# Fitting a nanobody to a DUF327 protein

A tyrosine on one helix of the target touches all three binding loops of the starting nanobody. That target is a DUF327 domain-containing protein from Eubacteriales. However plausible they look, the structures and binding effects described here are computed, not measured.

Target sequence: MKIQGVNSNRMVELKDNRIQTKNDFSDNLMKSYQSATKEELENYIKEIKKKGSRLAATKSYVDVKNYKETIKKYLKTVVEYTYSLNKNLGFWENQYYSTVDTINEKLEELTKEILKEEKETLKISSAIDNIQGLLVDIYK

Starting binder: QVQLVESGGGLVQPGRSLRLSCAASGYTLSNRPIAWYRQAPGKQRELVASIDQLDVTRYADSVKGRFTISRDNGKNTVYLQMNSLKPEDTAVYYCNVVREDYWGQGTQVTVSS

Structure prediction before any mutation:
């Protein structure tokens, strides 16, 4: 993931809300920012779940595209949120790219399945459930 | 053999634009996380912009609003559009496949009167 001498670490520090700045003064500002952005992330997660359910029901390519686009918006917000909390995110970035790799694989599986003449509902539902879990885990 | 070739660098005046290209051979860039880094003399290489496997982009604060990373899978190429260039953007620019150790040779960008 990283260039020469890549500096890792920092995902472990999200549990403590920017553990590198444990100053109460700084913590109050960070908590306020996190709350607003966290609500936005939760709203995206709900929207993605709704679009996943629609996709499972309609099994249409248009709904795959709409589902994917909403996931992209969510991931953009996750990236912006996480970077606002921590300047040194090498470990988190590695986990992020690994998780996005898996999400992309599942989206490709969905697209292939939707394009089949005989679609397997369980494969579609399973991929959607897997993606949902990955999206919830990525920012926590 | 995998090769990344950066191009499009040059000497330009402040406020002008350049478009850098990162073309790959022996390797497919589609659905891969690609990043642009830059290194000024005597400084460490720093991330400028990245595009992930789902085309989600990220930018260093110093270039937000001025630089745009994009990908053309048909040409197996990633671009960095650099607008409103400033002298502090002077550096060698490298593209890299994130999580892989594939680097190009770099392309020099010099922003000077």
């Amino acid at each position: 993931m990283k260039i020469q001498g890549v500096n890792s670490n920092r995902m472990v520090e999200l549990k403590d809300n920017r553990i590198q700045t444990k100053n109460d003064f700084s913590d109050n500002l960070m908590k306020s920012y996190q709350s607003a952005t966290k609500e936005e992330l939760e709203n995206y997660i709900k929207e993605i779940k709704k679009k996943g359910s629609r996709l499972a029901a309609t099994k249409s390519y248009v709904d795959v595209k709409n589902y994917k686009e909403t996931i992209k918006k969510y991931l953009k917000t996750v990236v912006e949120y996480t970077y606002s909390l921590n300047k040194n995110l090498g470990f988190w970035e590695n986990q992020y790219y690994s998780t996005v790799d898996t999400i992309n694989e599942k989206l490709e599986e969905l697209t292939k399945e939707i394009l089949k003449e005989e679609k397997e509902t369980l494969k579609i539902s399973s991929a959607i459930d897997n993606i949902q879990g990955l999206l919830v885990d990525i920012y926590k | 053999q995998v090769q990344l070739v950066e191009s499009g660098g040059g000497l330009v005046q402040p406020g002008r634009s350049l478009r850098l290209s990162c073309a790959a051979s022996g390797y497919t860039l589609s659905n891969r996380p690609i990043a642009w880094y830059r290194q000024a003399p005597g400084k460490q290489r720093e991330l400028v912009a990245s595009i992930d496997q789902l085309d989600v982009t990220r930018y260093a604060d110093s270039v937000k609003g001025r630089f745009t990373i994009s990908r053309d899978n048909g040409k197996n190429t990633v671009y960095l559009q650099m607008n409103s260039l400033k002298p502090e953007d002077t550096a060698v620019y490298y593209c890299n496949v994130v999580r892989e150790d594939y680097w190009g040779q770099g392309t020099q960008v010099t922003v000077s009167s």

The tyrosine is Y97. Numbering runs sequentially along each chain, with no antibody scheme. Swapped positions always belong to the binder and the residues they contact to the target. Each variant is built on and compared with the working design, the best so far.

## CDR2 and its neighboring loops

Does a variant with R to M at position 58 and V to I at position 98 retain less affinity than the start? No, it is predicted to hold more. In CDR2, M58 gives up arginine's salt bridge to E93 but still rests against V79 and Y83, a patch that plausibly suits a nonpolar chain. In CDR3, I98 meets Y97 as valine does. The pose also shifts, and neither swap can take sole credit. Both enter the working design.

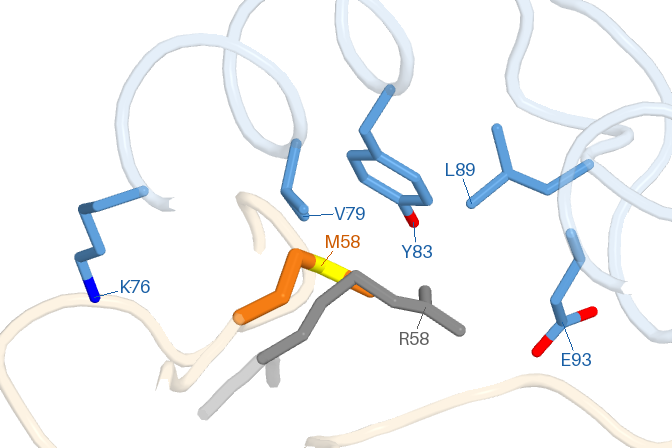
R to M at position 58 near target V79, Y83 and E93, with the old side chain gray, the new orange and the target blue. The close-ups each come from a single predicted structure, whose polar contacts are dashed; some don't hold up in repeat predictions, and the text doesn't count them.

Is affinity likely to rise or fall with Q to R at position 53 and T to Y at position 57? It is predicted to fall steeply. R53 gains a salt bridge to target D101 but loses glutamine's hydrogen bond to the Y97 backbone. Y57 only grazes V79, dropping threonine's hydrogen bonds to K76, and binder M58 leaves Y83. These losses seem to outweigh the new contacts, and neither swap stays.

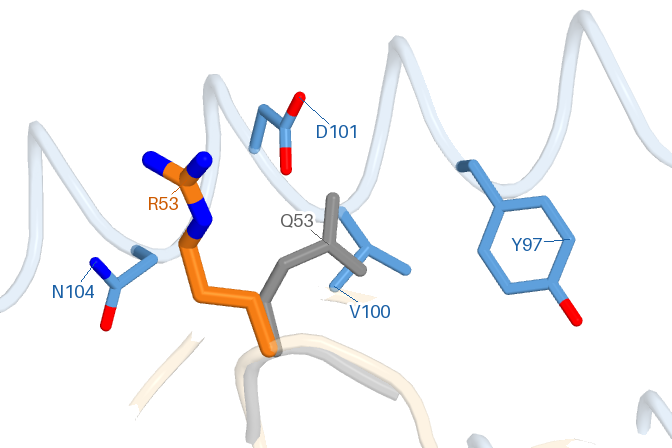
Q to R at position 53 near target Y97, D101 and N104.

True or false: would T to I at position 57 with M to N at position 58 outperform the working design? False, the variant is expected to bind less well and is set aside. Isoleucine lacks threonine's hydroxyl and merely brushes K76, while the shorter, polar N58 keeps V79 but not Y83. Either loss could be responsible.

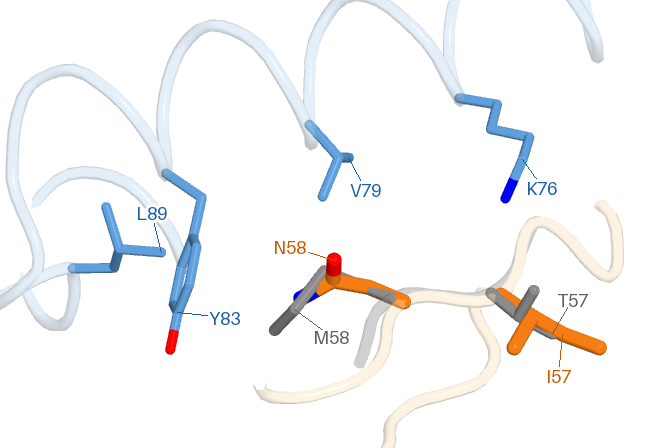
T to I at position 57 and M to N at position 58 near target K76, V79 and Y83.

After L to S at position 54 and I to L at position 98, does binding go down? Yes, predicted binding drops sharply, so both swaps are discarded. No reliable pose emerges, leaving only the old contacts as clues. L54 lies against V100, N104 and L107, which a small polar serine probably cannot cover. Reshaping position 98 may also disturb its fit with Y97.

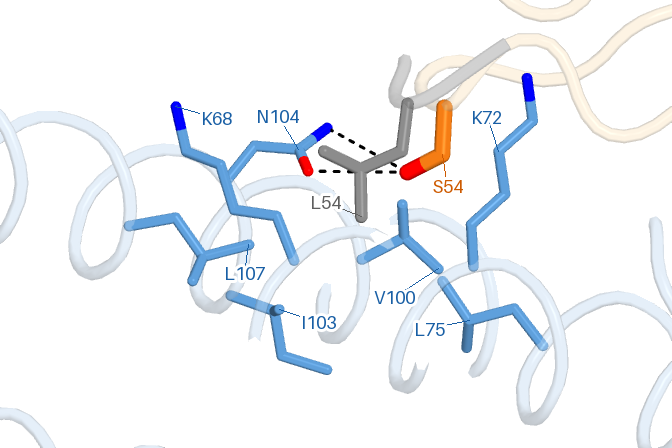
L to S at position 54 near target V100, N104 and L107.

## Around the target's Y96 and Y97

Do P to F at position 33 and R to F at position 99 enhance binding? No, modelled binding is greatly reduced, and the variant cannot be placed with confidence. The working design keeps P33 of CDR1 against Y97, and R99 of CDR3 hydrogen-bonded to that residue's backbone. Two added rings may crowd the tyrosine.

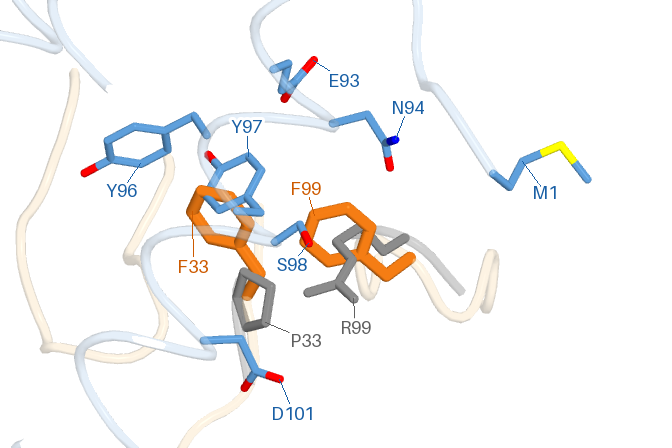
P to F at position 33 and R to F at position 99, overlaid on the earlier pose near target Y97 and S98.

Suppose you order R to L at position 99 with D to N at position 101: does binding suffer? No, the pair is predicted to help, and both carry forward. L99 stays against Y97, though it loses arginine's hydrogen bond and its contact with S98. Binder position 101 has no lasting contact before or after. Elsewhere, binder R32 gains a salt bridge to the target's D101, so the benefit may be partly indirect.

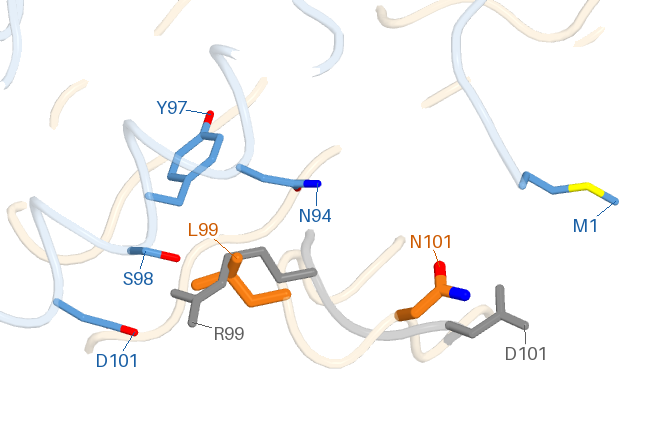
R to L at position 99 and D to N at position 101 near target Y97, S98 and D101.

Is less affinity retained with D to F at position 52 and T to V at position 57? Yes, far less is predicted, with no dependable pose, and the working design stands. D52 hydrogen-bonds to Y96, and T57 to K76. Neither new side chain can form such a bond, which may explain the drop.

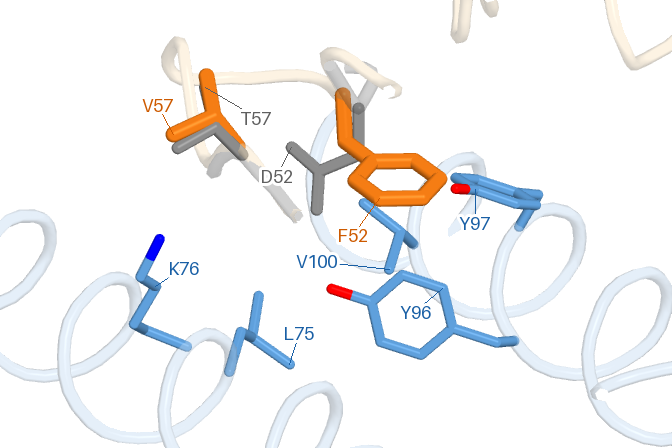
D to F at position 52 and T to V at position 57, overlaid on the earlier pose near target K76 and Y96.

Would you expect a gain or a loss from D to G at position 52 with I to F at position 98? A large loss of affinity is computed, and neither swap is kept. The binder's placement becomes uncertain. Glycine removes the side chain that bonds to Y96, and phenylalanine may be too bulky where isoleucine meets Y97.

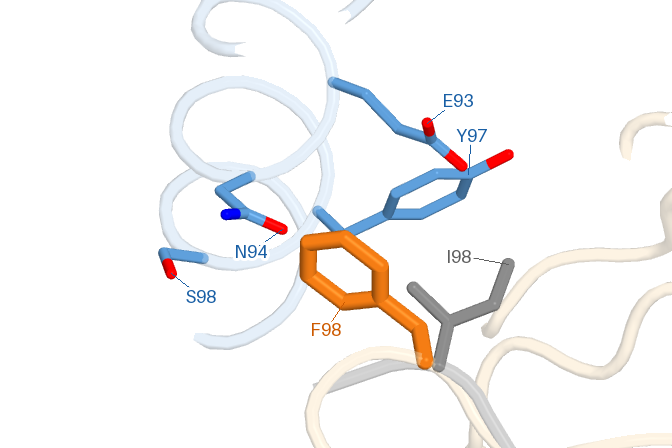
I to F at position 98, overlaid on the earlier pose near target E93 and Y97.

Is it true that P to A at position 33 with Y to Q at position 59 would outperform the working design? True, it is predicted to bind better and becomes the new working design. A33 touches Y97 as proline does, while Q59 loses tyrosine's faint contact with Y83. Binder R32 also loses its salt bridge to target D101. The contacts do not explain this gain.

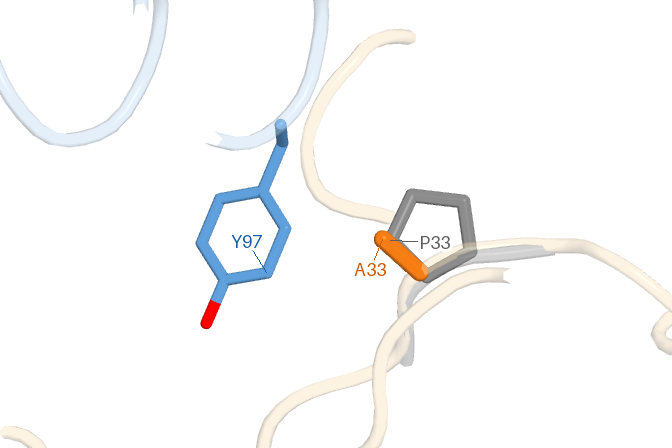
P to A at position 33 beside target Y97.

## CDR2 across the target's helices

Does binding decline after V to Y at position 56 and M to W at position 58? Yes, it is predicted to plunge, with no trustworthy pose, so the variant is dropped. V56 nestles against K72, L75 and K76, and M58 against V79 and Y83. Large aromatic rings may not fit where the loop lies so close to the helix.

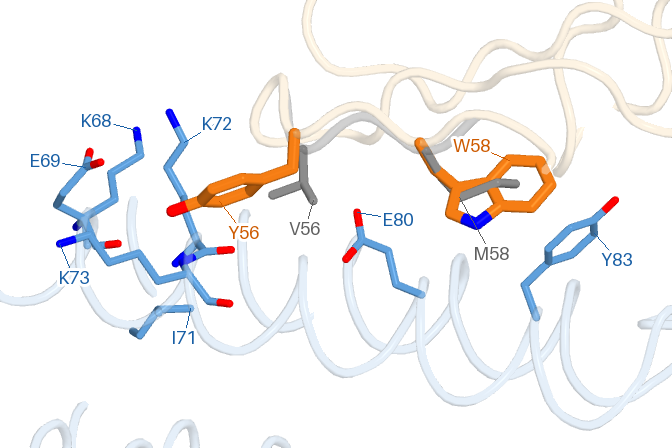
V to Y at position 56 and M to W at position 58, overlaid on the earlier pose near target K72, E80 and Y83.

Is binding enhanced by Q to Y at position 53 and L to A at position 54? No, it is predicted to be much weaker, and no convincing complex forms. Tyrosine may fail to reproduce glutamine's bond to the Y97 backbone, and alanine removes most of the chain covering V100 and L107. Q53 and L54 remain.

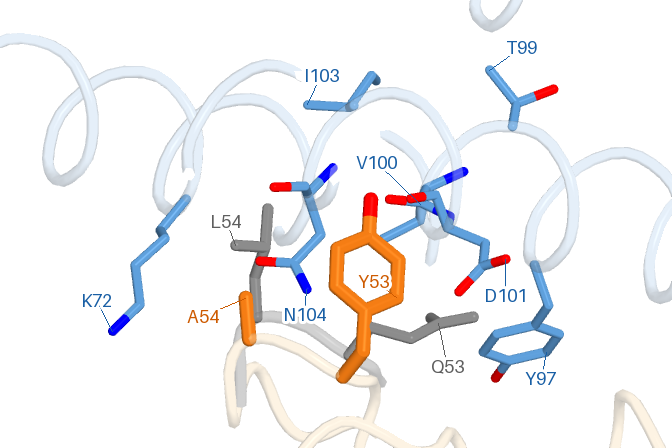
Q to Y at position 53 and L to A at position 54, overlaid on the earlier pose near target Y97, V100 and N104.

If you choose D to L at position 52 and T to V at position 57, does it hurt? Yes, predicted binding suffers badly, the pose is unresolved, and both swaps are left behind. Each roughly preserves size while removing polarity. This suggests that shape alone cannot replace the hydrogen bonding to Y96, K76 or both.

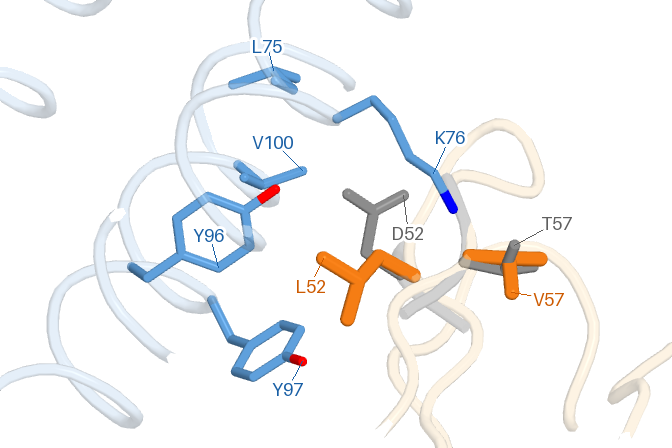
D to L at position 52 and T to V at position 57, overlaid on the earlier pose near target K76 and Y96.

Does Q to R at position 53 with M to Y at position 58 leave less affinity? Yes, much less is expected, with no settled pose, so nothing carries forward. Arginine at 53 again accompanies a large drop, hinting that glutamine's bond to the Y97 backbone matters. A rigid tyrosine may also fit V79 and Y83 less well than flexible methionine.

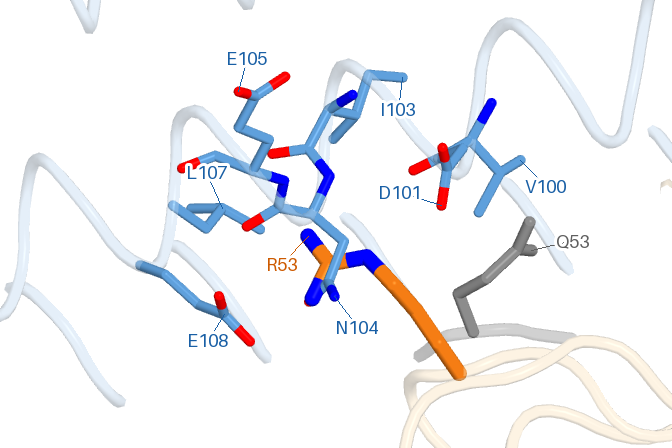
Q to R at position 53, overlaid on the earlier pose near target V100, D101 and N104.

Is a variant with L to I at position 54 and T to G at position 57 likely to gain or lose affinity? It is predicted to lose some and is not adopted. I54 keeps N104 but trades V100 and L107 for K68, K72 and L75. G57 holds K76 through its backbone alone. The altered packing, the missing hydroxyl or a floppier loop could each contribute.

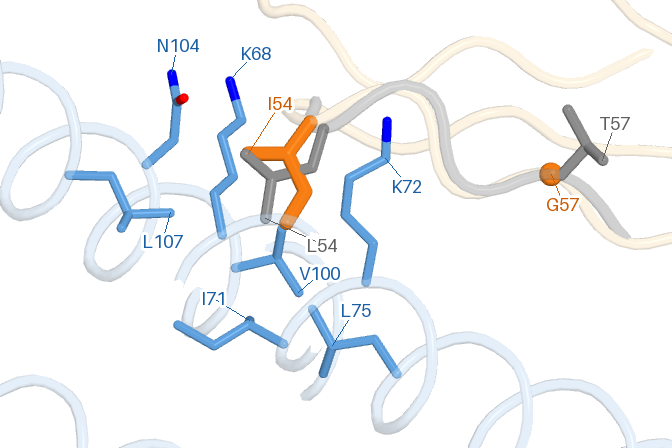
L to I at position 54 and T to G at position 57 near target K72, L75, V100 and L107.

True or false: would D to N at position 52 with L to V at position 54 beat the working design? False, its modelled binding falls far short, without a credible pose, and it is set aside. Even conservative swaps can matter: asparagine removes the charge beside Y96, and valine may be too short to span V100 and L107.

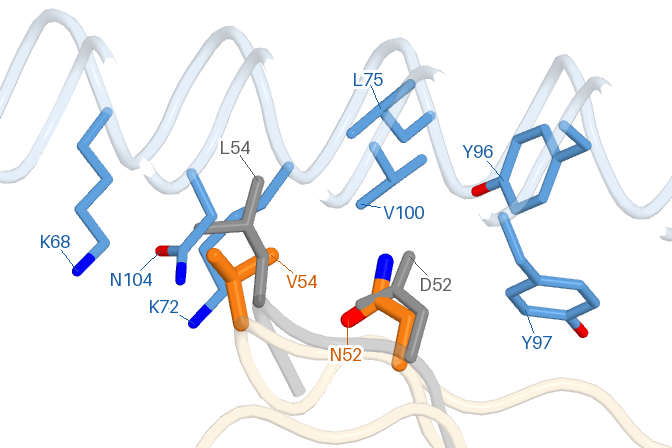
D to N at position 52 and L to V at position 54, overlaid on the earlier pose near target Y96, V100 and N104.

Does binding go down after D to Q at position 52 and Q to Y at position 59? Yes, predicted binding falls a long way, and the working design is unchanged. Q52 still hydrogen-bonds to Y96, but the pose moves: binder S50 and Q53 lose their bonds to Y97, and L54 leaves V100. Y59 just skims Y83, as in earlier working designs, so the longer chain at 52 is the likelier cause.

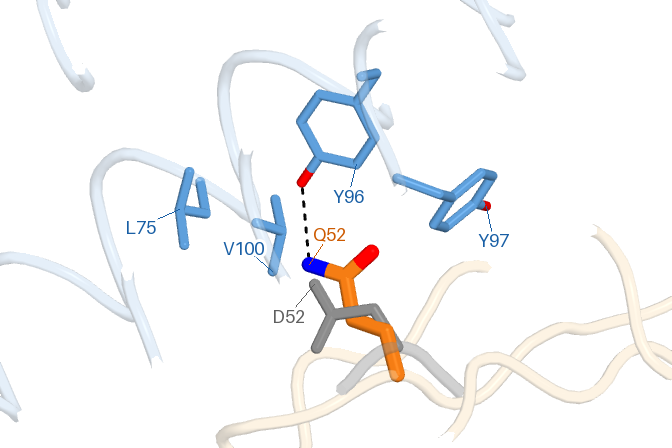
D to Q at position 52 near target Y96, Y97 and V100, with the old binder overlaid on the new pose.

## The whole interface

The best design overall carries P to A at position 33, R to M at 58, Y to Q at 59, V to I at 98, R to L at 99 and D to N at 101. It is predicted to bind far better than the start, with a confidently modelled interface.

Final binder: QVQLVESGGGLVQPGRSLRLSCAASGYTLSNRAIAWYRQAPGKQRELVASIDQLDVTMQADSVKGRFTISRDNGKNTVYLQMNSLKPEDTAVYYCNVILENYWGQGTQVTVSS

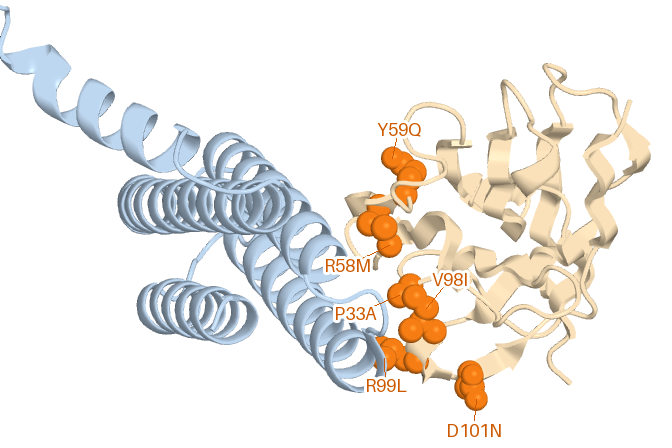
The final complex, with the target pale blue, the binder pale orange and side chains that differ from the start as orange spheres.

The predictions favor a CDR2 that combines well-placed hydrogen bonds with medium-sized nonpolar chains. On the polar side, binder D52 pairs with target Y96, Q53 with the Y97 backbone, and T57 with K76. On the nonpolar side, binder L54 covers target V100 and L107, V56 meets K72, L75 and K76, and M58 rests on V79 and Y83. Around target Y97, they favor the binder's aliphatic A33, I98 and L99, supported by a hydrogen bond from S50.

Because the swaps come in pairs, each single-position preference is an inference. Still, the predictions weigh against replacing D52, Q53, L54 or T57, even conservatively, and against adding aromatic bulk in CDR2 or beside Y97. A close fit appears to count for more here than an extra salt bridge.